# Shaping a nanobody against phosphoribosylanthranilate isomerase

The target is N-(5'-phosphoribosyl)anthranilate isomerase, a tryptophan biosynthesis enzyme, from Anseongella ginsenosidimutans. The site is a patch of loops bordered by strands and helices, and the binder is a 117-residue nanobody.

Target sequence: MRGAENIREAAILRPDYMGFIYYRKSPRYVGDNFKPVWGPEMEGVRKTAVFVNEPLESVQEIVNCLQFEAVQLHGEESPAYCGELKQAGMEVLKAFGIAPGFDFRQLEAYEQVADFFLFDAKTSAYGGSGKSFAWEQLMEYTGSKPFFLSGGLDTDNVKLAVDAAAELPLYALDLNSRFESAPGVKNIQKLTEAIRLIKQP

Starting nanobody: QVQLVESGGGLVQSGDSLRLSCTASGRSFSIYDMGWYRQAPGKRRELVADIKPGGRTFYADSVKGRFTISRDNTKDTVYLQMNSLKPEDTAVYYCNARRPVVNEDYWGKGTQVTVSS

Predicted structure:
Amino acid sequence: MRGAENIREAAILRPDYMGFIYYRKSPRYVGDNFKPVWGPEMEGVRKTAVFVNEPLESVQEIVNCLQFEAVQLHGEESPAYCGELKQAGMEVLKAFGIAPGFDFRQLEAYEQVADFFLFDAKTSAYGGSGKSFAWEQLMEYTGSKPFFLSGGLDTDNVKLAVDAAAELPLYALDLNSRFESAPGVKNIQKLTEAIRLIKQP
Amino acid sequence: QVQLVESGGGLVQSGDSLRLSCTASGRSFSIYDMGWYRQAPGKRRELVADIKPGGRTFYADSVKGRFTISRDNTKDTVYLQMNSLKPEDTAVYYCNARRPVVNEDYWGKGTQVTVSS
């Protein structure tokens, strides 16, 4: 998310979390001069800064300066790195790329330092531009930590994904690339339809 | 299915404290956002406090500093400690469990809290 009007339009949909990407190689990067003014429409929306292997000191500066409430760590950030941010009061989402043969035992080291996991369908790019569905691998997750599901979600599969994961601790969906009209510009109509489909009984 | 049962309400005097409890049955509530809402006669239901699965809390301005929300996932119970109660805190207090990704939004039947001046 980066345009002020697009931020306001997306906030009207009342998403639980809204992500802002601070990875310069991402087509969804917010930009070096991103300085939002948080309006009343953002009340109740958890502002989330998304990083990929950013130095910890830099992350701390960005989140404090712009008053982000959560961080999404999409790289190889260590458990100690995550722990520092959690102790600083941040809500920590640690992301893992899901691919065939993913070893869910590696999550054990993050159990005490992440508030949520984010499981992203395996892709060639960071930032959730996934083109694959690794949902069958997710059925092997036996932990209790709530997670976000990302990667490959679109209006034609989002309800199926939610229904398939109903018995898992699925907390939320990360609706990204397939819900944009351009990188970093949310397609409000498509987001609205996805929300409607998810809320059907 | 999640069923929520509130307890701990009652009649107290201004300045007193009460502790509300809400116990969930059905699935483990560790994955839910848990919240306390209240509705005074003739008013809309309003959020009092909210607590996320990871323990992060939110409070309405009118109760900040006086009320504390907490959760015990091993007992599937959420608590609201209400200190320095005022007559304007009089309301029916409702427990809520919500998971954003699915259409799961469960409410208890409520417990009456009455604060006399």

Every structure and binding outcome here is computed, not measured. Numbering runs sequentially along each chain and follows no antibody scheme. Each design is built from, and compared with, the best so far, which I call the working design.

## CDR3 and the neighbouring CDR2 contacts

Design 1 changes Arg27 to Gln, Arg56 to Leu and Val101 to Tyr. Arg27 hydrogen-bonds to the target backbone at Ala166, and Arg56 does so at Gly89, close to target Arg46. Val101 lies along target Leu170 to Leu173, pairing backbones with Tyr171. In this model, the mutations appear to leave the nanobody worse at binding, and they are dropped. No reliable pose emerges. Tyrosine may be too bulky for the valine's place, but the two lost arginines could also matter.

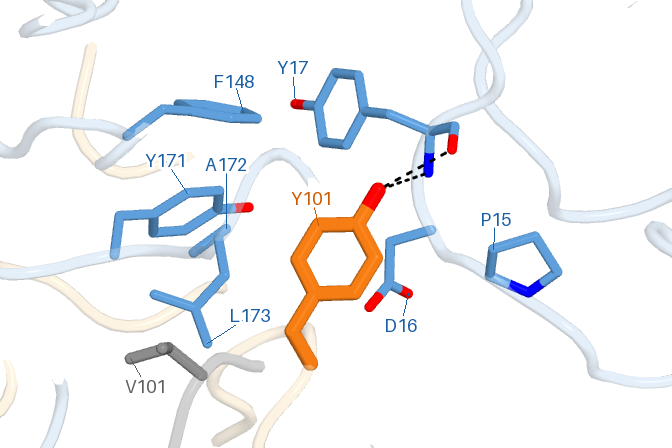
Val101 to Tyr, with the old side chain gray, the new one orange, and target residues including Tyr171, Ala172 and Leu173 blue. Only one of the repeated predictions is pictured each time, with dashes for its possible hydrogen bonds; the description keeps to bonds found in a majority of the models.

Design 2 changes Arg98 to His and Arg99 to Lys. Arg98 has no steady partner, while Arg99 rests on target Tyr171 and bonds to the backbone of Leu168 and Leu170. Set against the starting sequence, this variant is predicted to be a stronger binder, and it becomes the working design. His98 hydrogen-bonds to target Asp16 and binder Lys52 to target Tyr17, while Lys99 only grazes Leu170. Since position 99 loses contacts, the gain may come from position 98, though neither mutation is tested alone here.

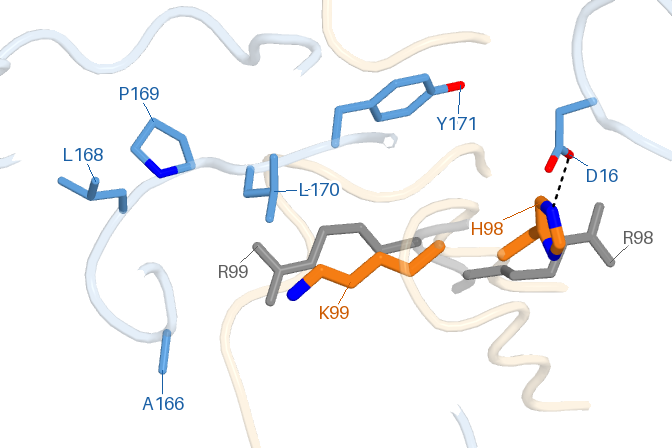
Arg98 to His and Arg99 to Lys, with target Asp16, Leu168, Leu170 and Tyr171.

Design 3 changes Pro53 to Asn and Arg56 to Lys in CDR2. Pro53 sits against target Phe116, Pro146 and Tyr171. Arg56 now forms a salt bridge with target Asp115 and contacts Gly89 through Glu91. On this prediction, the pair would make binding far weaker, so it is discarded. The nanobody cannot be placed with confidence. A polar asparagine is plausibly a poor substitute for a rigid, nonpolar ring on this aromatic patch, and lysine offers fewer hydrogen bonds than arginine.

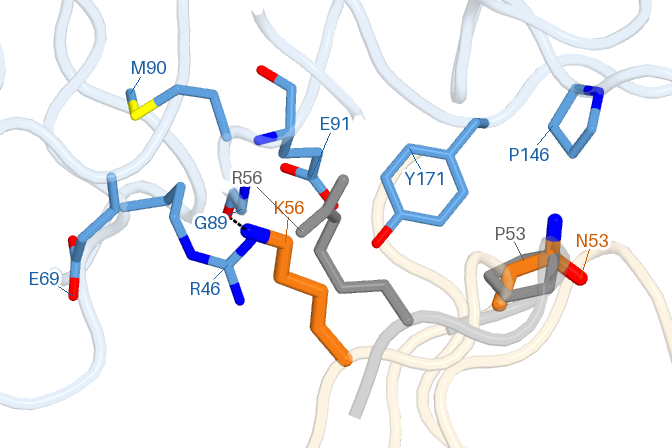
Pro53 to Asn and Arg56 to Lys, with target Gly89, Glu91, Pro146 and Tyr171.

Design 4 changes Lys99 to Arg and Pro100 to Glu. The lysine skims target Leu170, and the proline leans on Asp16 and Tyr171. The modelled nanobody appears about as good at binding as before, so the working design stays. In a shifted pose, Arg99 bonds to the target backbone at Ala166, Leu168 and Leu170, and Glu100 forms a salt bridge with target Lys199. Binder Lys52 loses its bonds to target Tyr17 and Tyr171, which may offset those gains.

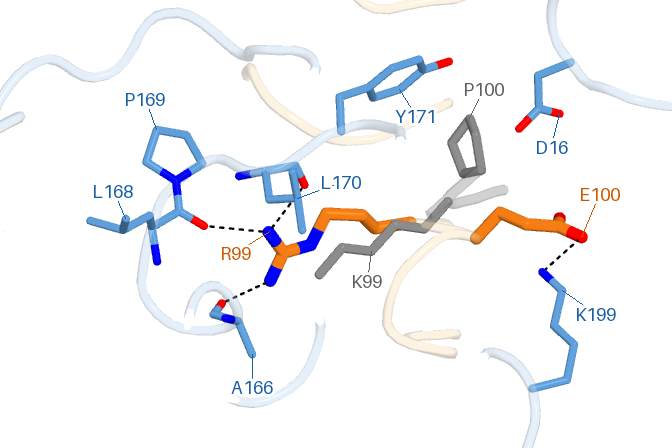
Lys99 to Arg and Pro100 to Glu, with target Ala166, Leu168, Leu170 and Lys199.

## The surface around target Pro169 and Tyr171

Design 5 changes Ile31 to Val, Gly54 to Ala and Pro100 to Glu. Ile31 touches target Pro169, Gly54 has no lasting contact, and Pro100 meets target Asp16 and Tyr171. Compared with the working design, this variant is predicted to be a far weaker binder and is set aside. It yields no dependable pose, so contacts cannot explain the drop.

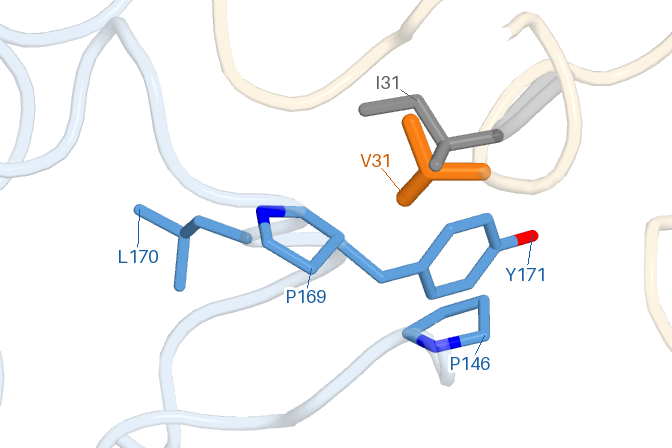
Ile31 to Val, with target Pro146, Pro169, Leu170 and Tyr171.

Design 6 changes Ile31 to Val, Gly54 to Ala and Lys99 to Arg. Between them, the old residues offer only the isoleucine's contact with target Pro169 and the lysine's light touch on Leu170. By this prediction, the mutations would strengthen binding, and all three carry forward. The pose shifts, putting Val31 against target Pro146, Pro169 and Tyr171, and Ala54 against target Glu91, Asp115 and Phe116. Arg99 bonds to the target backbone at Ala166, Leu168 and Leu170. The small side chains probably allow a close fit, while arginine's broad guanidinium group can reach several carbonyls at once.

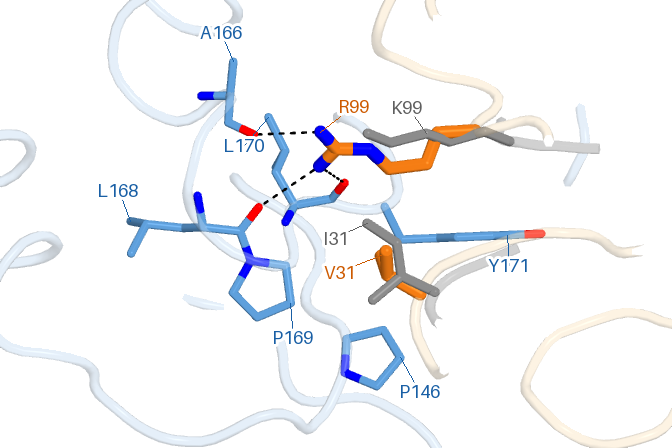
Ile31 to Val and Lys99 to Arg, with target Pro146, Ala166 and Leu168 through Tyr171.

Design 7 changes Asp33 to Trp, Val101 to Phe and Val102 to Gln. Asp33 hydrogen-bonds to target Tyr171, Val101 fits against target Val162 and Leu170 to Leu173, and Val102 brushes Val162. In the model, these mutations appear to leave the nanobody far worse at binding, and none is kept. No convincing pose is found. Two large aromatics may crowd the surface around Tyr171, though the glutamine could contribute too.

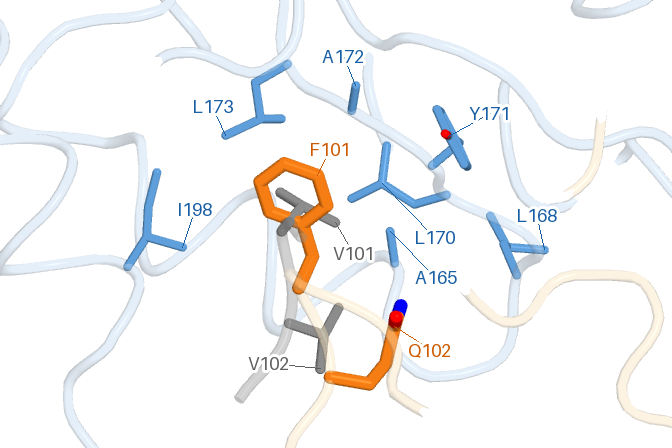
Val101 to Phe and Val102 to Gln, with target Leu170 through Leu173 and Ile198.

Design 8 changes Asp33 to Leu and His98 to Tyr. Asp33 both rests on and bonds to target Tyr171, whereas His98 no longer has a steady contact. Against the working design, this variant is computed to be a weaker binder and is dropped. The pose moves, and Tyr98 hydrogen-bonds to target Asp16, but Leu33 hardly reaches Tyr171 and binder Val31 loses it. Leucine's side chain cannot accept a hydrogen bond, so the looser hold on that tyrosine likely outweighs the new contact.

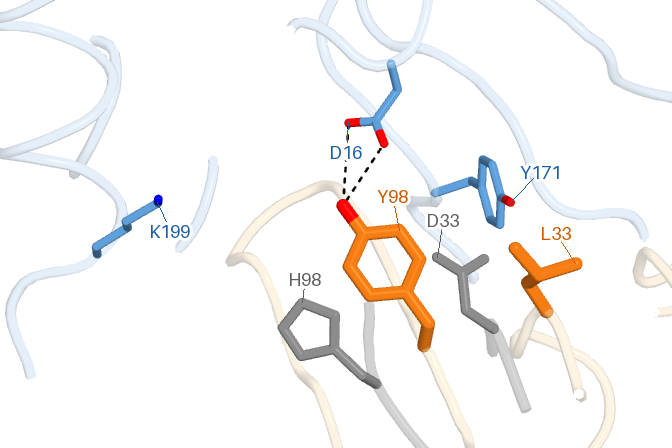
Asp33 to Leu and His98 to Tyr, with target Asp16, Tyr171 and Lys199.

## The charged edges and the loop backbones

Design 9 changes Pro53 to Trp and Arg56 to Tyr. Pro53 contacts target Phe116 and Tyr171. Arg56 bonds to the backbone of target Gly44 and lies against the like-charged Arg46. The prediction is that these mutations would weaken binding, so the working design stands. Trp53 meets target Asp115, Phe116 and Pro146, and Tyr56 lies on Arg46. The charge repulsion is gone, but binder positions 53 and 31 both lose Tyr171, which may cost more.

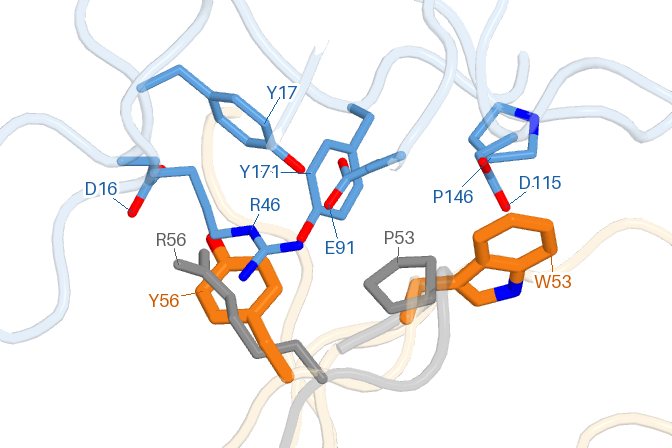
Pro53 to Trp and Arg56 to Tyr, with target Arg46, Asp115, Pro146 and Tyr171.

Design 10 changes only Pro100 to Glu. The proline touches target Asp16 and Tyr171, and its backbone bonds to Lys199. In this model, the mutation appears to leave the nanobody better at binding, and it is kept. Glu100 retains the backbone bond and adds a salt bridge with Lys199, the likely source of the gain. This sequence differs from design 5 only in having Arg99 instead of Lys99, so the predictions strongly favor arginine in this background. It differs from design 4 only by Val31 and Ala54, which supports those two as a pair.

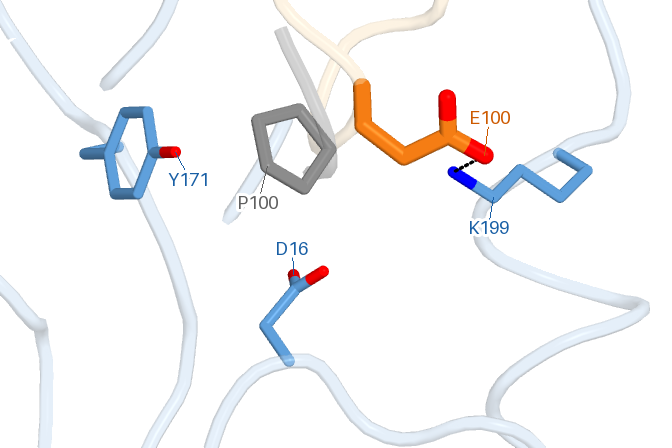
Pro100 to Glu, with target Asp16, Tyr171 and Lys199.

Design 11 changes Ser30 to Leu and Arg99 to Gln. Both old residues hydrogen-bond to the target backbone, the serine at Ser144 and the arginine at Ala166, Leu168 and Leu170. Next to the working design, this variant is expected to be a far weaker binder and is rejected. Its placement is uncertain. Leucine has no hydroxyl and glutamine is shorter than arginine and uncharged, so both attachments probably suffer.

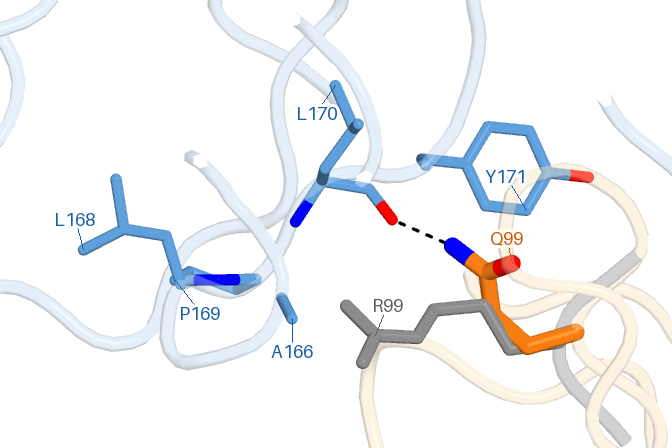
Arg99 to Gln, with target Ala166 and Leu168 through Tyr171.

Design 12 changes Phe29 to Ile and Phe58 to Ser. Neither phenylalanine has a consistent target contact at this stage. On this prediction, the pair would make binding stronger, and both join the working design. The new residues make no steady contact either, so the contacts do not explain the gain. An indirect effect on loop shape is possible.

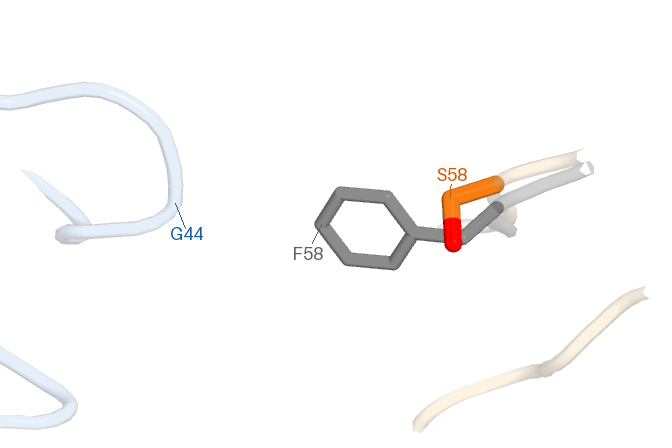
Phe58 to Ser, with target Gly44.

## The patch around target Phe116, Pro146 and Tyr171

Design 13 changes Pro53 to Arg and Arg99 to His. Pro53 rests on target Phe116 and Tyr171, and Arg99 holds the target backbone at Ala166, Leu168 and Leu170. As modelled, the mutations appear to leave the nanobody far worse at binding, and they are dropped. There is no trustworthy pose to inspect. A long, charged side chain may fit poorly in the proline's place, and histidine probably cannot span the carbonyls that arginine reaches.

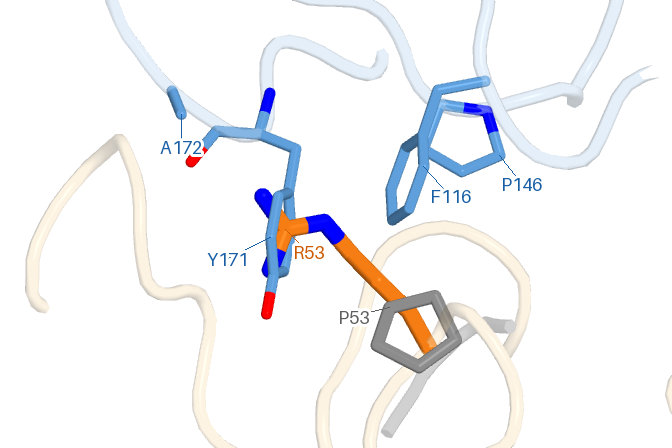
Pro53 to Arg, laid onto the earlier design's pose, with target Phe116, Pro146, Tyr171 and Ala172.

Design 14 changes Ser30 to Gly and Val31 to Phe. Ser30 lies against target Ser144, and Val31 against target Pro146, Pro169 and Tyr171. Set against the working design, this variant is predicted to be a weaker binder and is not kept. Gly30 just skims Pro146, while Phe31 keeps both prolines but loses Tyr171. The ring may fit less well than valine, and glycine may loosen CDR1.

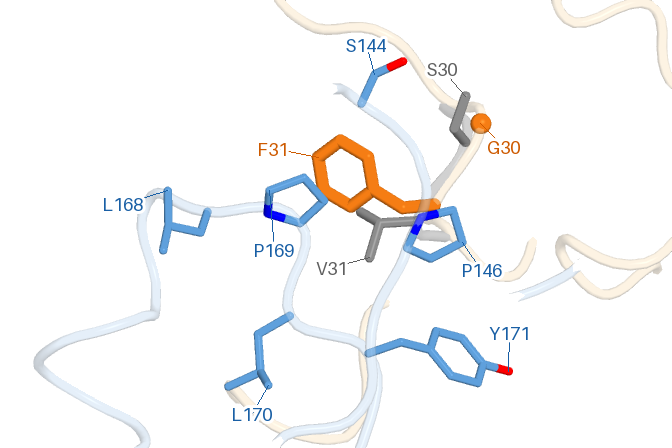
Ser30 to Gly and Val31 to Phe, with target Ser144, Pro146, Pro169 and Tyr171.

Design 15 changes Ser30 to Ile and Ala54 to Gly. The serine contacts target Ser144, and the alanine sits against target Glu91, Asp115 and Phe116. According to the prediction, these mutations would weaken binding, so neither carries forward. Ile30 reaches both Ser144 and Pro146, but Gly54 makes only faint contact with the alanine's partners, and binder Val31 loses target Tyr171. Removing the methyl group likely leaves a gap, and isoleucine may also nudge CDR1 aside.

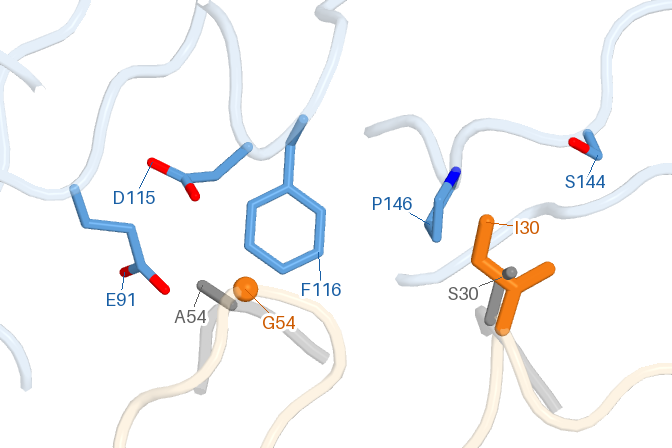
Ser30 to Ile and Ala54 to Gly, with target Glu91, Asp115, Phe116, Ser144 and Pro146.

Design 16 changes Arg27 to Gln, Asp33 to Met and Val102 to Leu. Arg27 bonds to the backbone of target Glu167, Asp33 bonds to target Tyr171, and Val102 touches target Ala166. In this model, the mutations appear to leave the nanobody far worse at binding, and they are discarded. In a shifted pose, Leu102 reaches target Val162, Gln27 has no steady partner, and Met33 scarcely meets Tyr171. Binder Val31 and Pro53 also lose that tyrosine, which may account for much of the drop.

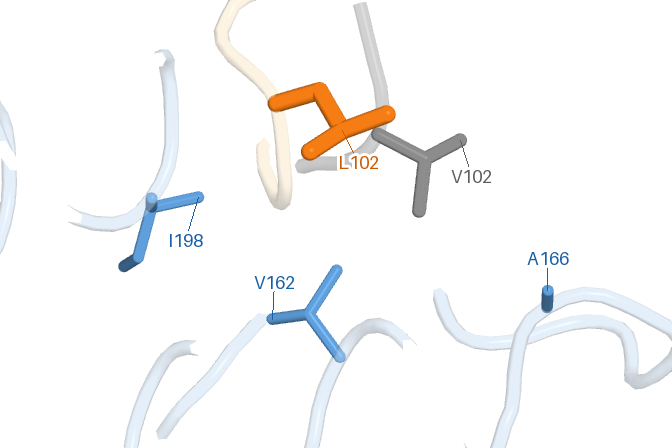
Val102 to Leu, with target Val162, Ala166 and Ile198.

## The whole interface

The best overall is design 12, predicted to bind far better than the start. It carries Phe29 to Ile, Ile31 to Val, Gly54 to Ala, Phe58 to Ser, Arg98 to His and Pro100 to Glu, and its interface is modelled with confidence.

Final nanobody: QVQLVESGGGLVQSGDSLRLSCTASGRSISVYDMGWYRQAPGKRRELVADIKPAGRTSYADSVKGRFTISRDNTKDTVYLQMNSLKPEDTAVYYCNAHREVVNEDYWGKGTQVTVSS

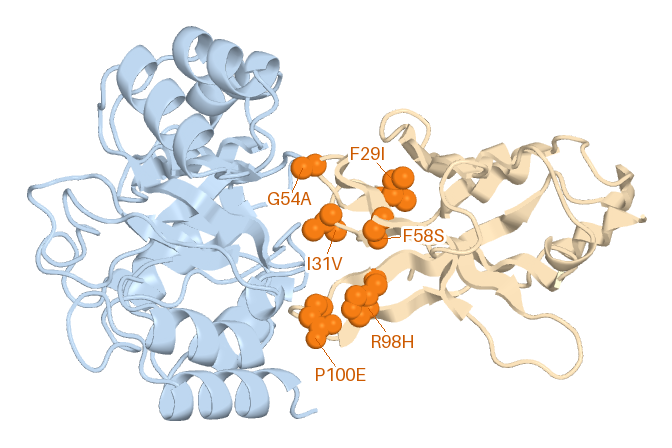
The final complex, with the target pale blue, the binder pale orange, and side chains that differ from the start shown as orange spheres.

The predictions favor a binder that surrounds target Tyr171 with compact side chains: nonpolar Val31, Pro53 and Val101, plus Asp33 as a hydrogen-bond partner. They also favor Arg99 to hold the target backbone at Ala166, Leu168 and Leu170, and, with that arginine present, Glu100 to pair with target Lys199. At the margins, the preferred design has a small Ala54 against target Phe116 and a small, polar Ser30 beside target Ser144.

They disfavor designs that put large aromatics at binder positions 31, 33, 53 or 101, make Asp33 hydrophobic, replace Pro53, or shorten Arg99 to glutamine or histidine. Those warnings come from combined mutations, so each residue's share is uncertain. The recurring pattern is that new contacts elsewhere do not appear to make up for lost packing around target Tyr171.